Editing a helical minibinder against a Bacteroidota Rieske domain protein

The site on this Rieske domain-containing protein from Bacteroidota poses a problem of mixed chemistry. A valine and a leucine sit together on a loop, among acidic side chains, a lysine, a tyrosine and exposed backbone groups. A binder has to cover the nonpolar part without taking water away from polar groups that it cannot pair.

The target sequence is: MLIKIANSPEEINFNGEGIALVTLAGKQICIIRNGDNYYACSATCPHASGDLAKGYIDVLGNIVCPVHQYKFNLKNGRHTGGEPYFLKTYQVQNQKDGIFLII

The starting design is a 94-residue minibinder: QSLYNAVKEIQEKNGKGRIRLKRKVSEYSVEGLFIILRAFKRIHQRYKKLDLRLIKETIREVKRRLKNESSPETRRKLERLLEEFEELKRIAEQ

A model of the two together, with the target as the first chain:
């Protein structure tokens, strides 16, 4: 399902870490800007339900949960240390007519 | 506000991707050091450049602060800064 979330990147309320929290179809989703790339993931950390909207993006491009500092690859949702925790990710499309999320 | 002024001190110059600090690293607050970190990330993403001397100087200062910092919240911030600057150093040395 393709959902338009903004008319332009400027409409998305990214915090100082480049993370914005949105609610779509009953799901809380983090939209992430890192350089020229956009990512999206569930706002709930799969380890202990930490709020990923309060985390940060490290220099390697992983999202870091603020509770236990678990790190997840935003491209594939895998825990970087190899533990069997998987973060749900969503594709973001940045097009001329808007920013879209594939749920 | 001091964070806004720190951002103005960290400027891209003529597309060369150079970080210019107005003060010594030791004079910046923890929040100022995060602004410097974000500037390194932006410059590296755009220009593929990293100032190794300034990275090493910042690592030394963060380690110095960690020796005496007792606040758990401040220690966590300094540990994040150290980890991220150490990774920038590793990238710059490749």
């Amino acid at each position: 399902m393709l959902i338009k979330i903004a008319n332009s990147p400027e409409e998305i309320n990214f915090n100082g870490e480049g993370i914005a929290l949105v609610t779509l179809a009953g799901k809380q989703i983090c939209i992430i800007r890192n350089g020229d790339n956009y990512y999206a993931c569930s706002a709930t950390c799969p380890h202990a339900s930490g709020d990923l909207a309060k985390g940060y993006i490290d220099v390697l491009g992983n999202i870091v949960c603020p509770v236990h500092q678990y790190k997840f690859n935003l491209k594939n949702g895998r825990h970087t240390g190899g533990e069997p925790y998987f973060l749900k990710t969503y594709q973001v499309q940045n097009q001329k007519d808007g920013i879209f999320l594939i749920i | 506000q001091s964070l806004y002024n720190a951002v103005k001190e960290i400027q891209e110059k003529n597309g060369k991707g150079r970080i210019r600090l107005k003060r010594k690293v030791s004079e910046y607050s923890v929040e100022g050091l995060f602004i410097i970190l974000r500037a390194f990330k932006r410059i590296h993403q755009r220009y593929k450049k990293l100032d190794l001397r300034l990275i090493k100087e910042t690592i030394r200062e963060v380690k110095r602060r960690l020796k005496n910092e007792s606040s758990p919240e401040t220690r966590r911030k300094l540990e994040r800064l150290l980890e991220e600057f150490e990774e920038l150093k590793r990238i710059a040395e490749q």

Every structure and effect described here is a prediction, and none rests on a binding measurement.

The binder meets the target with its second and fourth helices. Helix 2 supplies R38, K41 and Q45, and helix 4 supplies R80, E83, E84, E87 and L88. Each step makes its edits to the incumbent, the best binder design up to that point.

Step 1 is E83->N on helix 4, where the glutamate forms a salt bridge with target K71. The variant scores below the incumbent and is dropped. It has no reliably predicted binding mode, but a likely reason for the loss is that asparagine, shorter and uncharged, cannot replace the ion pair.

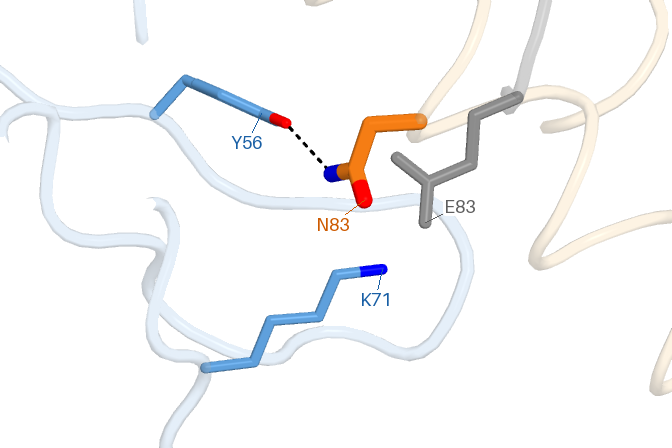
E83->N is shown near target Y56 and K71, with the old side chain in gray, the new one in orange and target residues in blue. Here and below, any dashes link polar atoms that lie close in one sampled model; a bond that most other predictions lack is treated as absent in the text.

Step 2 is Q45->E on helix 2. The glutamine hydrogen bonds to target N34 and to the backbone of target G35. The edit is predicted to be harmful, and Q45 stays. The variant's position on the target is uncertain. Glutamate has nearly the same shape but cannot donate a hydrogen bond, and its charge may sit poorly beside backbone carbonyls.

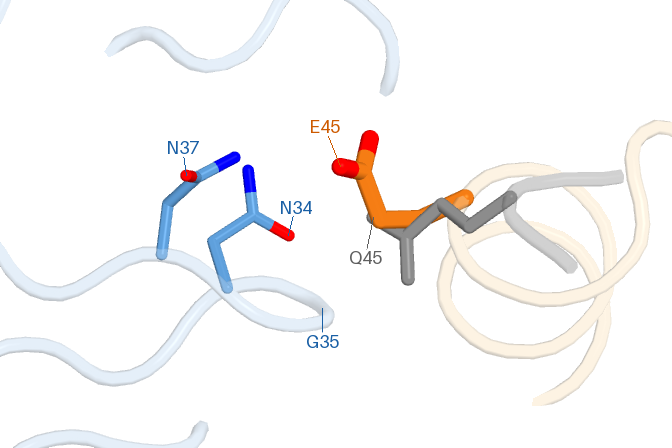
Q45->E is shown with target N34, G35 and N37.

Step 3, E87->D, shortens a helix 4 side chain that lies against target V59 and L60. The variant scores above the starting design and becomes the incumbent. D87 keeps both contacts, and binder I91 now reaches target L60. The shorter side chain may let this end of the helix settle against the loop, enough to offset bringing a negative charge near target D58.

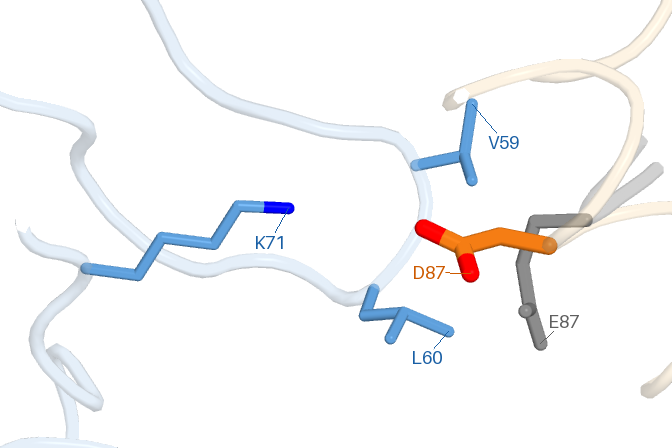
E87->D is shown with target V59, L60 and K71.

Step 4 is E84->R. This helix 4 glutamate rests against target D58 and V59 and hydrogen bonds to the V59 backbone. The edit is predicted to destabilize the complex greatly and is discarded. No dependable bound arrangement emerges. The carboxylate presumably accepts its hydrogen bond from a backbone NH, a role that the bulkier arginine, a donor, cannot fill.

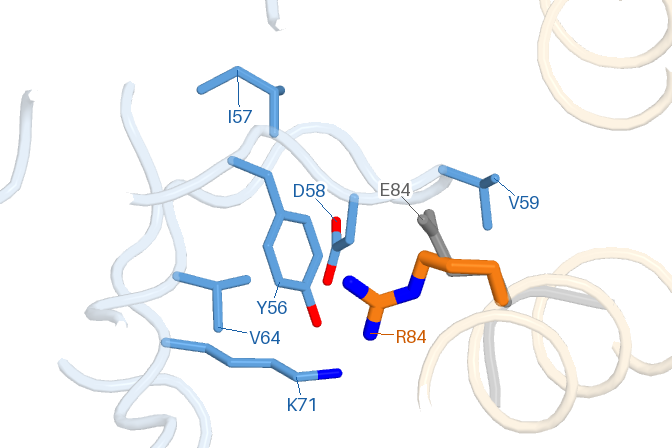
E84->R is overlaid on the incumbent's pose, near target Y56, D58, V59 and K71.

Step 5 combines R80->M and D87->Y on helix 4. R80 forms a salt bridge with target E17 and leans on target Y56, while D87 touches target V59 and L60. The pair scores far below the incumbent, and neither edit is kept. The new contacts cannot be assigned with confidence. The lost ion pair, crowding by the tyrosine ring, or both could be responsible.

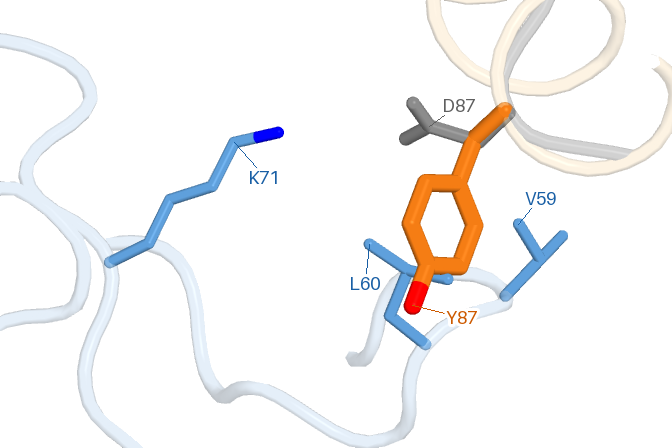
D87->Y is overlaid on the incumbent's pose, with target V59, L60 and K71.

Step 6 is K41->R on helix 2, where the lysine hydrogen bonds to the backbone of target I57 and lies along target V59. The edit is predicted to be very harmful, so K41 remains. The variant has no convincing placement on the target. Since the charge is unchanged, the position probably depends on the reach and compact tip of lysine, which a broad guanidinium group does not reproduce.

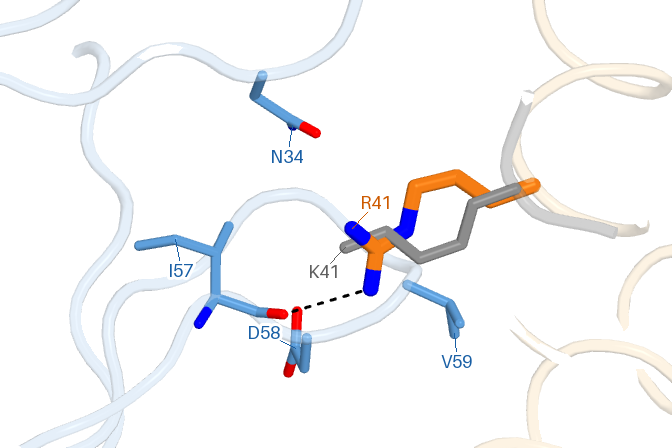
K41->R is shown with target N34, I57, D58 and V59.

Step 7 is Q45->F, replacing a glutamine whose hydrogen bond in the current incumbent is to target N34. The edit is predicted to be harmless but brings no gain, and it is not adopted. The ring rests on target G35 and D36, which suggests that nonpolar contact can make up for the hydrogen bond here.

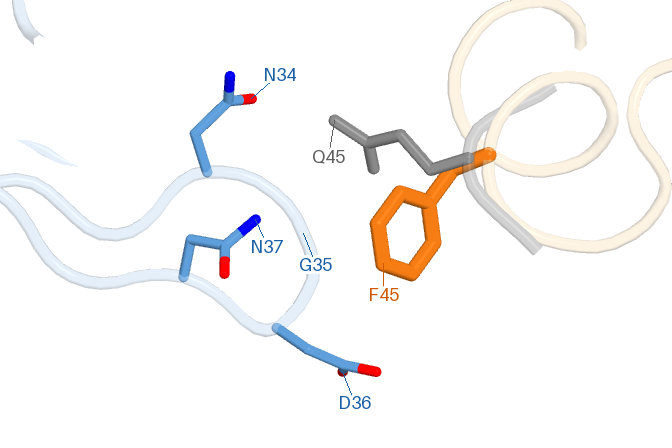
Q45->F is shown with target N34, G35, D36 and N37.

Step 8 makes L37->V and K41->E on helix 2. Both old residues touch target V59, and K41 also bonds to the backbone of target I57. The variant scores far below the incumbent and is set aside. Its binding mode is unresolved. Glutamate cannot donate to a backbone carbonyl and brings another acid toward target D58, a plausible cause, though the smaller valine may also lose contact.

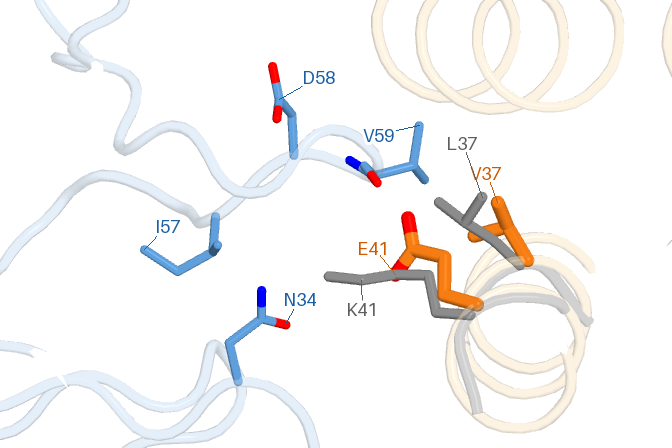
K41->E and L37->V are overlaid on the incumbent's pose, with target N34, I57, D58 and V59.

Step 9 pairs Q45->M with E83->R, changing the partners of target N34 and K71 respectively. Together the edits are predicted to destabilize the complex, and the incumbent stands. M45 lies against target N34 and G35, and R83 hydrogen bonds to target Q69. Binder D87 takes over the salt bridge to target K71, while binder E84 trades its contact with target D58 for one with Y56. This rearrangement may repay the original ion pair only in part, but the two edits cannot be judged separately.

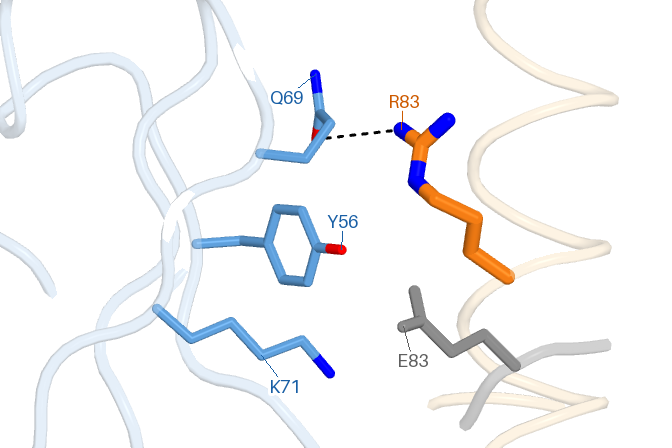
E83->R is shown with target Y56, Q69 and K71.

Step 10 makes R38->Y and Q45->L on helix 2. R38, paired with target E17 in the starting design, has no persistent contact in the incumbent, and Q45 bonds to target N34. The pair is predicted to stabilize the complex, and both edits are carried forward. Y38 lies against target E17 and hydrogen bonds to it, while L45 covers target N34 and G35. A stiffer donor at 38 and added nonpolar contact at 45 could each help, and their shares are unknown.

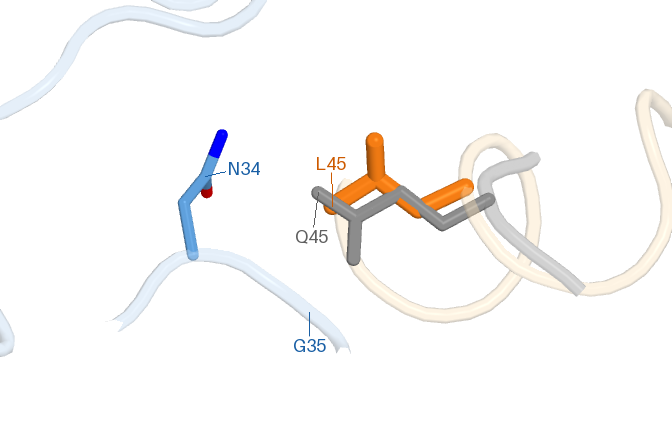
Q45->L is shown with target N34 and G35.

Step 11 is Y38->A with R80->Q. Both old side chains engage target E17, and R80 also touches target Y56. The variant scores far below the incumbent, which keeps both residues. No trustworthy complex is predicted. Alanine has no hydroxyl and glutamine no charge, so target E17 probably loses both partners, though either edit might account for most of the damage.

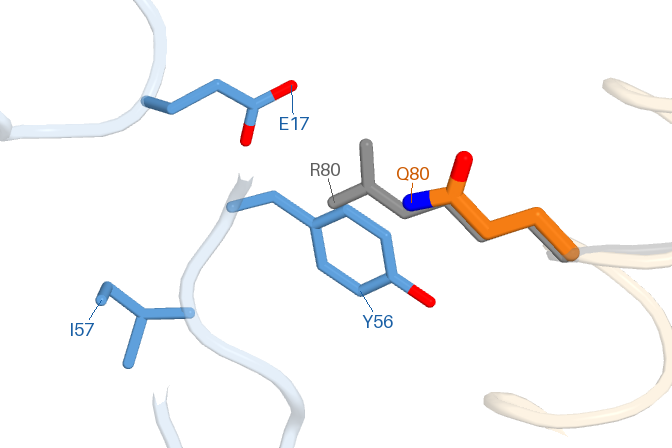
R80->Q is overlaid on the incumbent's pose, with target E17, Y56 and I57.

Step 12, D87->Q, replaces the aspartate that touches target V59 and L60 and sits near the like charge of target D58. The edit is predicted to be very harmful and is not kept. Q87 hydrogen bonds to target D58 and still touches V59, but leaves L60. Binder E84 shifts from target D58 to Y56, and binder K41 gains contact with target V59. The contacts do not readily explain so large a loss, although the longer side chain may disturb how helix 4 sits.

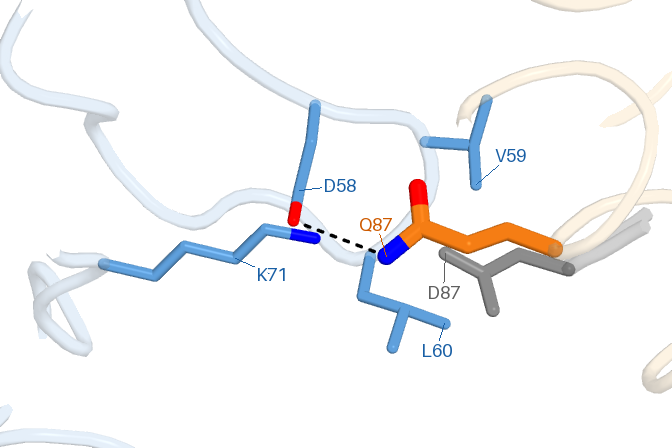
D87->Q is shown with target D58, V59, L60 and K71.

Step 13 is E84->H, at the glutamate that contacts target D58 and bonds to the backbone of target V59. The variant scores far below the incumbent, and E84 stays. The binder cannot be placed reliably. Taken with the arginine result, this suggests that the loop backbone needs the reach and accepting geometry of a carboxylate, which an imidazole ring does not match.

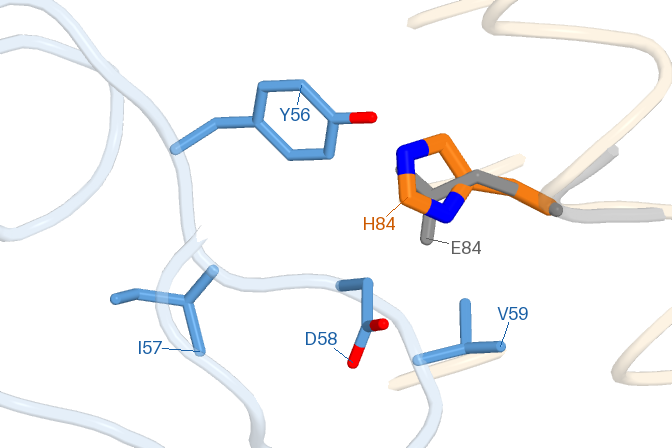
E84->H is overlaid on the incumbent's pose, with target Y56, I57, D58 and V59.

Step 14 is I91->L near the end of helix 4, where the isoleucine touches target L60. The edit is predicted to be helpful and enters the incumbent. L91 touches the same residue, so no new partner explains the gain. Leucine may fit that surface better, and it generally favors a helix more than the beta-branched isoleucine does.

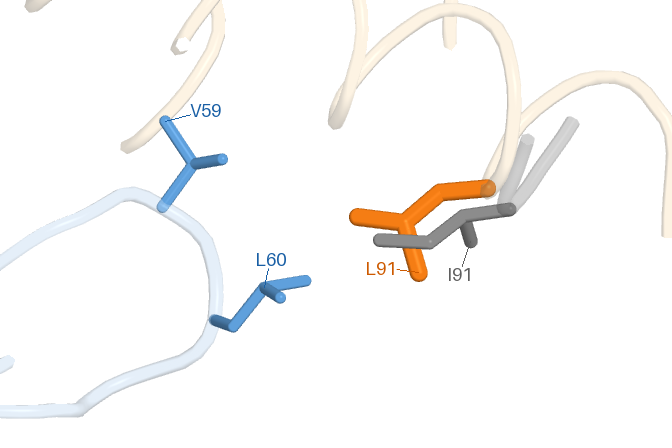
I91->L is shown with target V59 and L60.

Step 15 is Y47->Q, at a binder loop position with no lasting target contact. The variant scores above the incumbent and replaces it. Q47 has no lasting contact either, so the interface does not account for the result. An indirect effect on the binder's own structure just after helix 2 is possible.

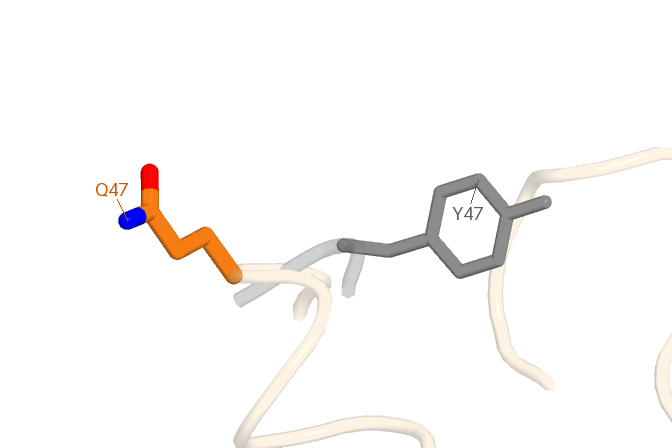
Y47->Q is shown with no target residue near enough to draw.

Step 16 is S26->K, in another binder loop, where the serine makes no regular contact with the target. The variant scores about level with the incumbent, which retains S26. The lysine also stays clear of the target, and its added charge is probably accommodated by solvent.

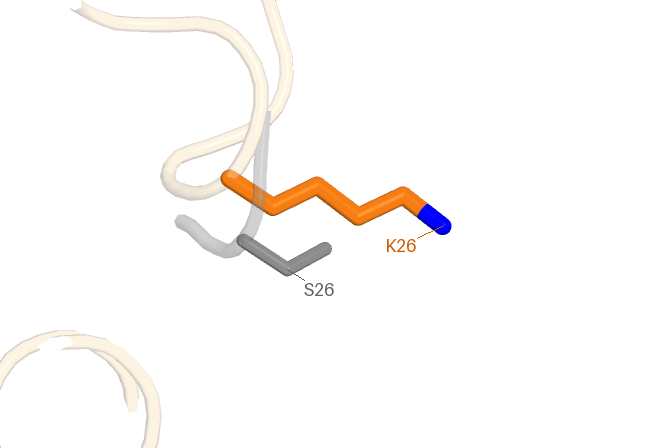
S26->K is shown with no target residue within drawing range.

Step 17 is L88->R on helix 4, where the leucine sits against target V59. The edit is predicted to destabilize the complex severely and is rejected. The variant lacks a credible bound position. Arginine probably removes a nonpolar contact and puts a charge where shedding water is costly.

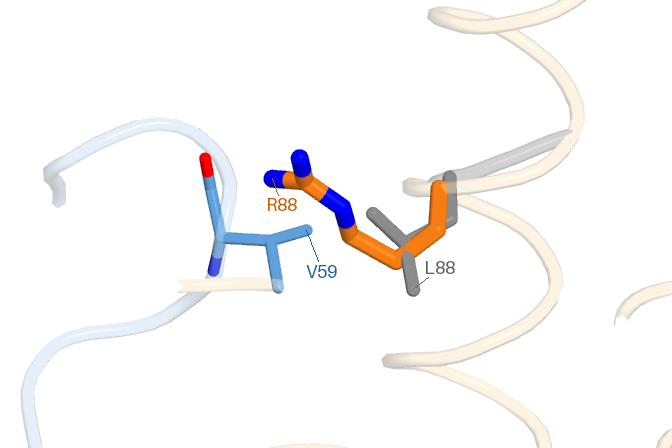
L88->R is overlaid on the incumbent's pose, beside target V59.

Step 18 makes D87->Y alone, at the aspartate beside target D58, V59 and L60. The variant scores far below the incumbent, and D87 stays. The tyrosine touches each of those residues, so missing contact is not the explanation. With glutamate and glutamine also scoring below aspartate, the likeliest reading is that this position prefers a short side chain, perhaps an acidic one.

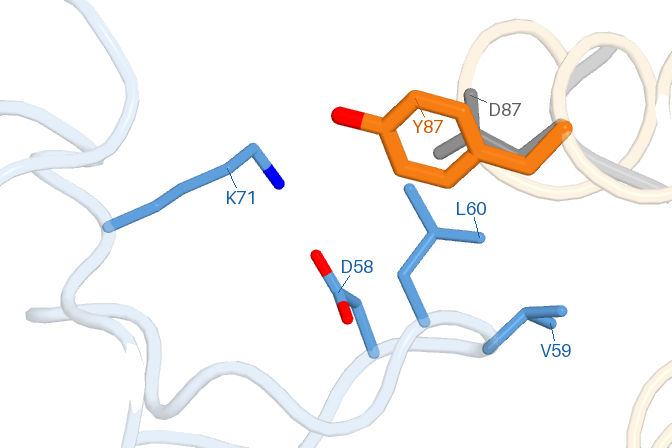
D87->Y is shown with target D58, V59, L60 and K71.

Step 19 makes K41->E alone. The lysine now hydrogen bonds to target N34 as well as the I57 backbone, and lies along target V59. The edit is predicted to be very harmful and is dropped. No well-defined complex results. Reversing this charge is enough for a large loss without any edit at binder L37, probably because it removes a donor and sets an acid near target D58.

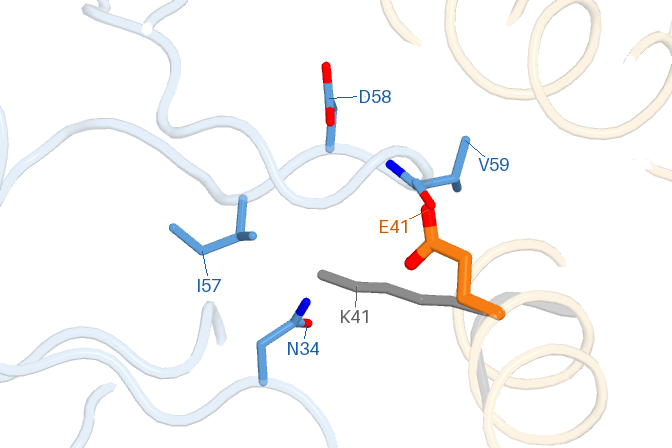
K41->E is overlaid on the incumbent's pose, with target N34, I57, D58 and V59.

The best design overall is the incumbent from step 15, carrying R38->Y, Q45->L, Y47->Q, E87->D and I91->L. It scores far above the starting design, and its interface is predicted with confidence.

Its sequence is: QSLYNAVKEIQEKNGKGRIRLKRKVSEYSVEGLFIILYAFKRIHLRQKKLDLRLIKETIREVKRRLKNESSPETRRKLERLLEEFEDLKRLAEQ

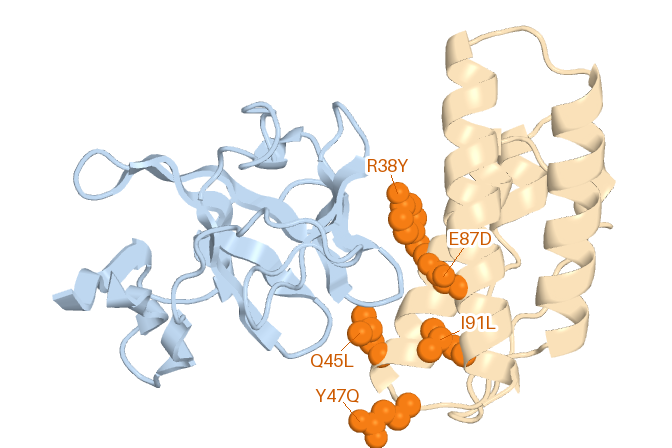
The whole final complex is shown with the target in pale blue, the binder in pale orange and the side chains that differ from the start as orange spheres.

The predictions favor a binder that surrounds target V59 and L60 while pairing with the nearby backbone. That means lysine at binder position 41 for the target I57 backbone, glutamate at 84 for the target V59 backbone, and leucines at 88 and 91 against target V59 and L60 respectively. Binder position 87 does best with a short aspartate, despite the nearness of target D58.

Around that center, the predictions favor glutamate at binder position 83 opposite target K71. They also favor tyrosine at 38 and arginine at 80 facing target E17, and leucine at 45 over target N34 and G35, although these three preferences rest on paired edits. Position 45 tolerates uncharged side chains of quite different shapes, and away from the interface glutamine is preferred to tyrosine at 47. The binder choices to avoid are an acid at 41 or 45, arginine at 41, 84 or 88, histidine at 84, asparagine at 83, and a longer or bulkier side chain at 87.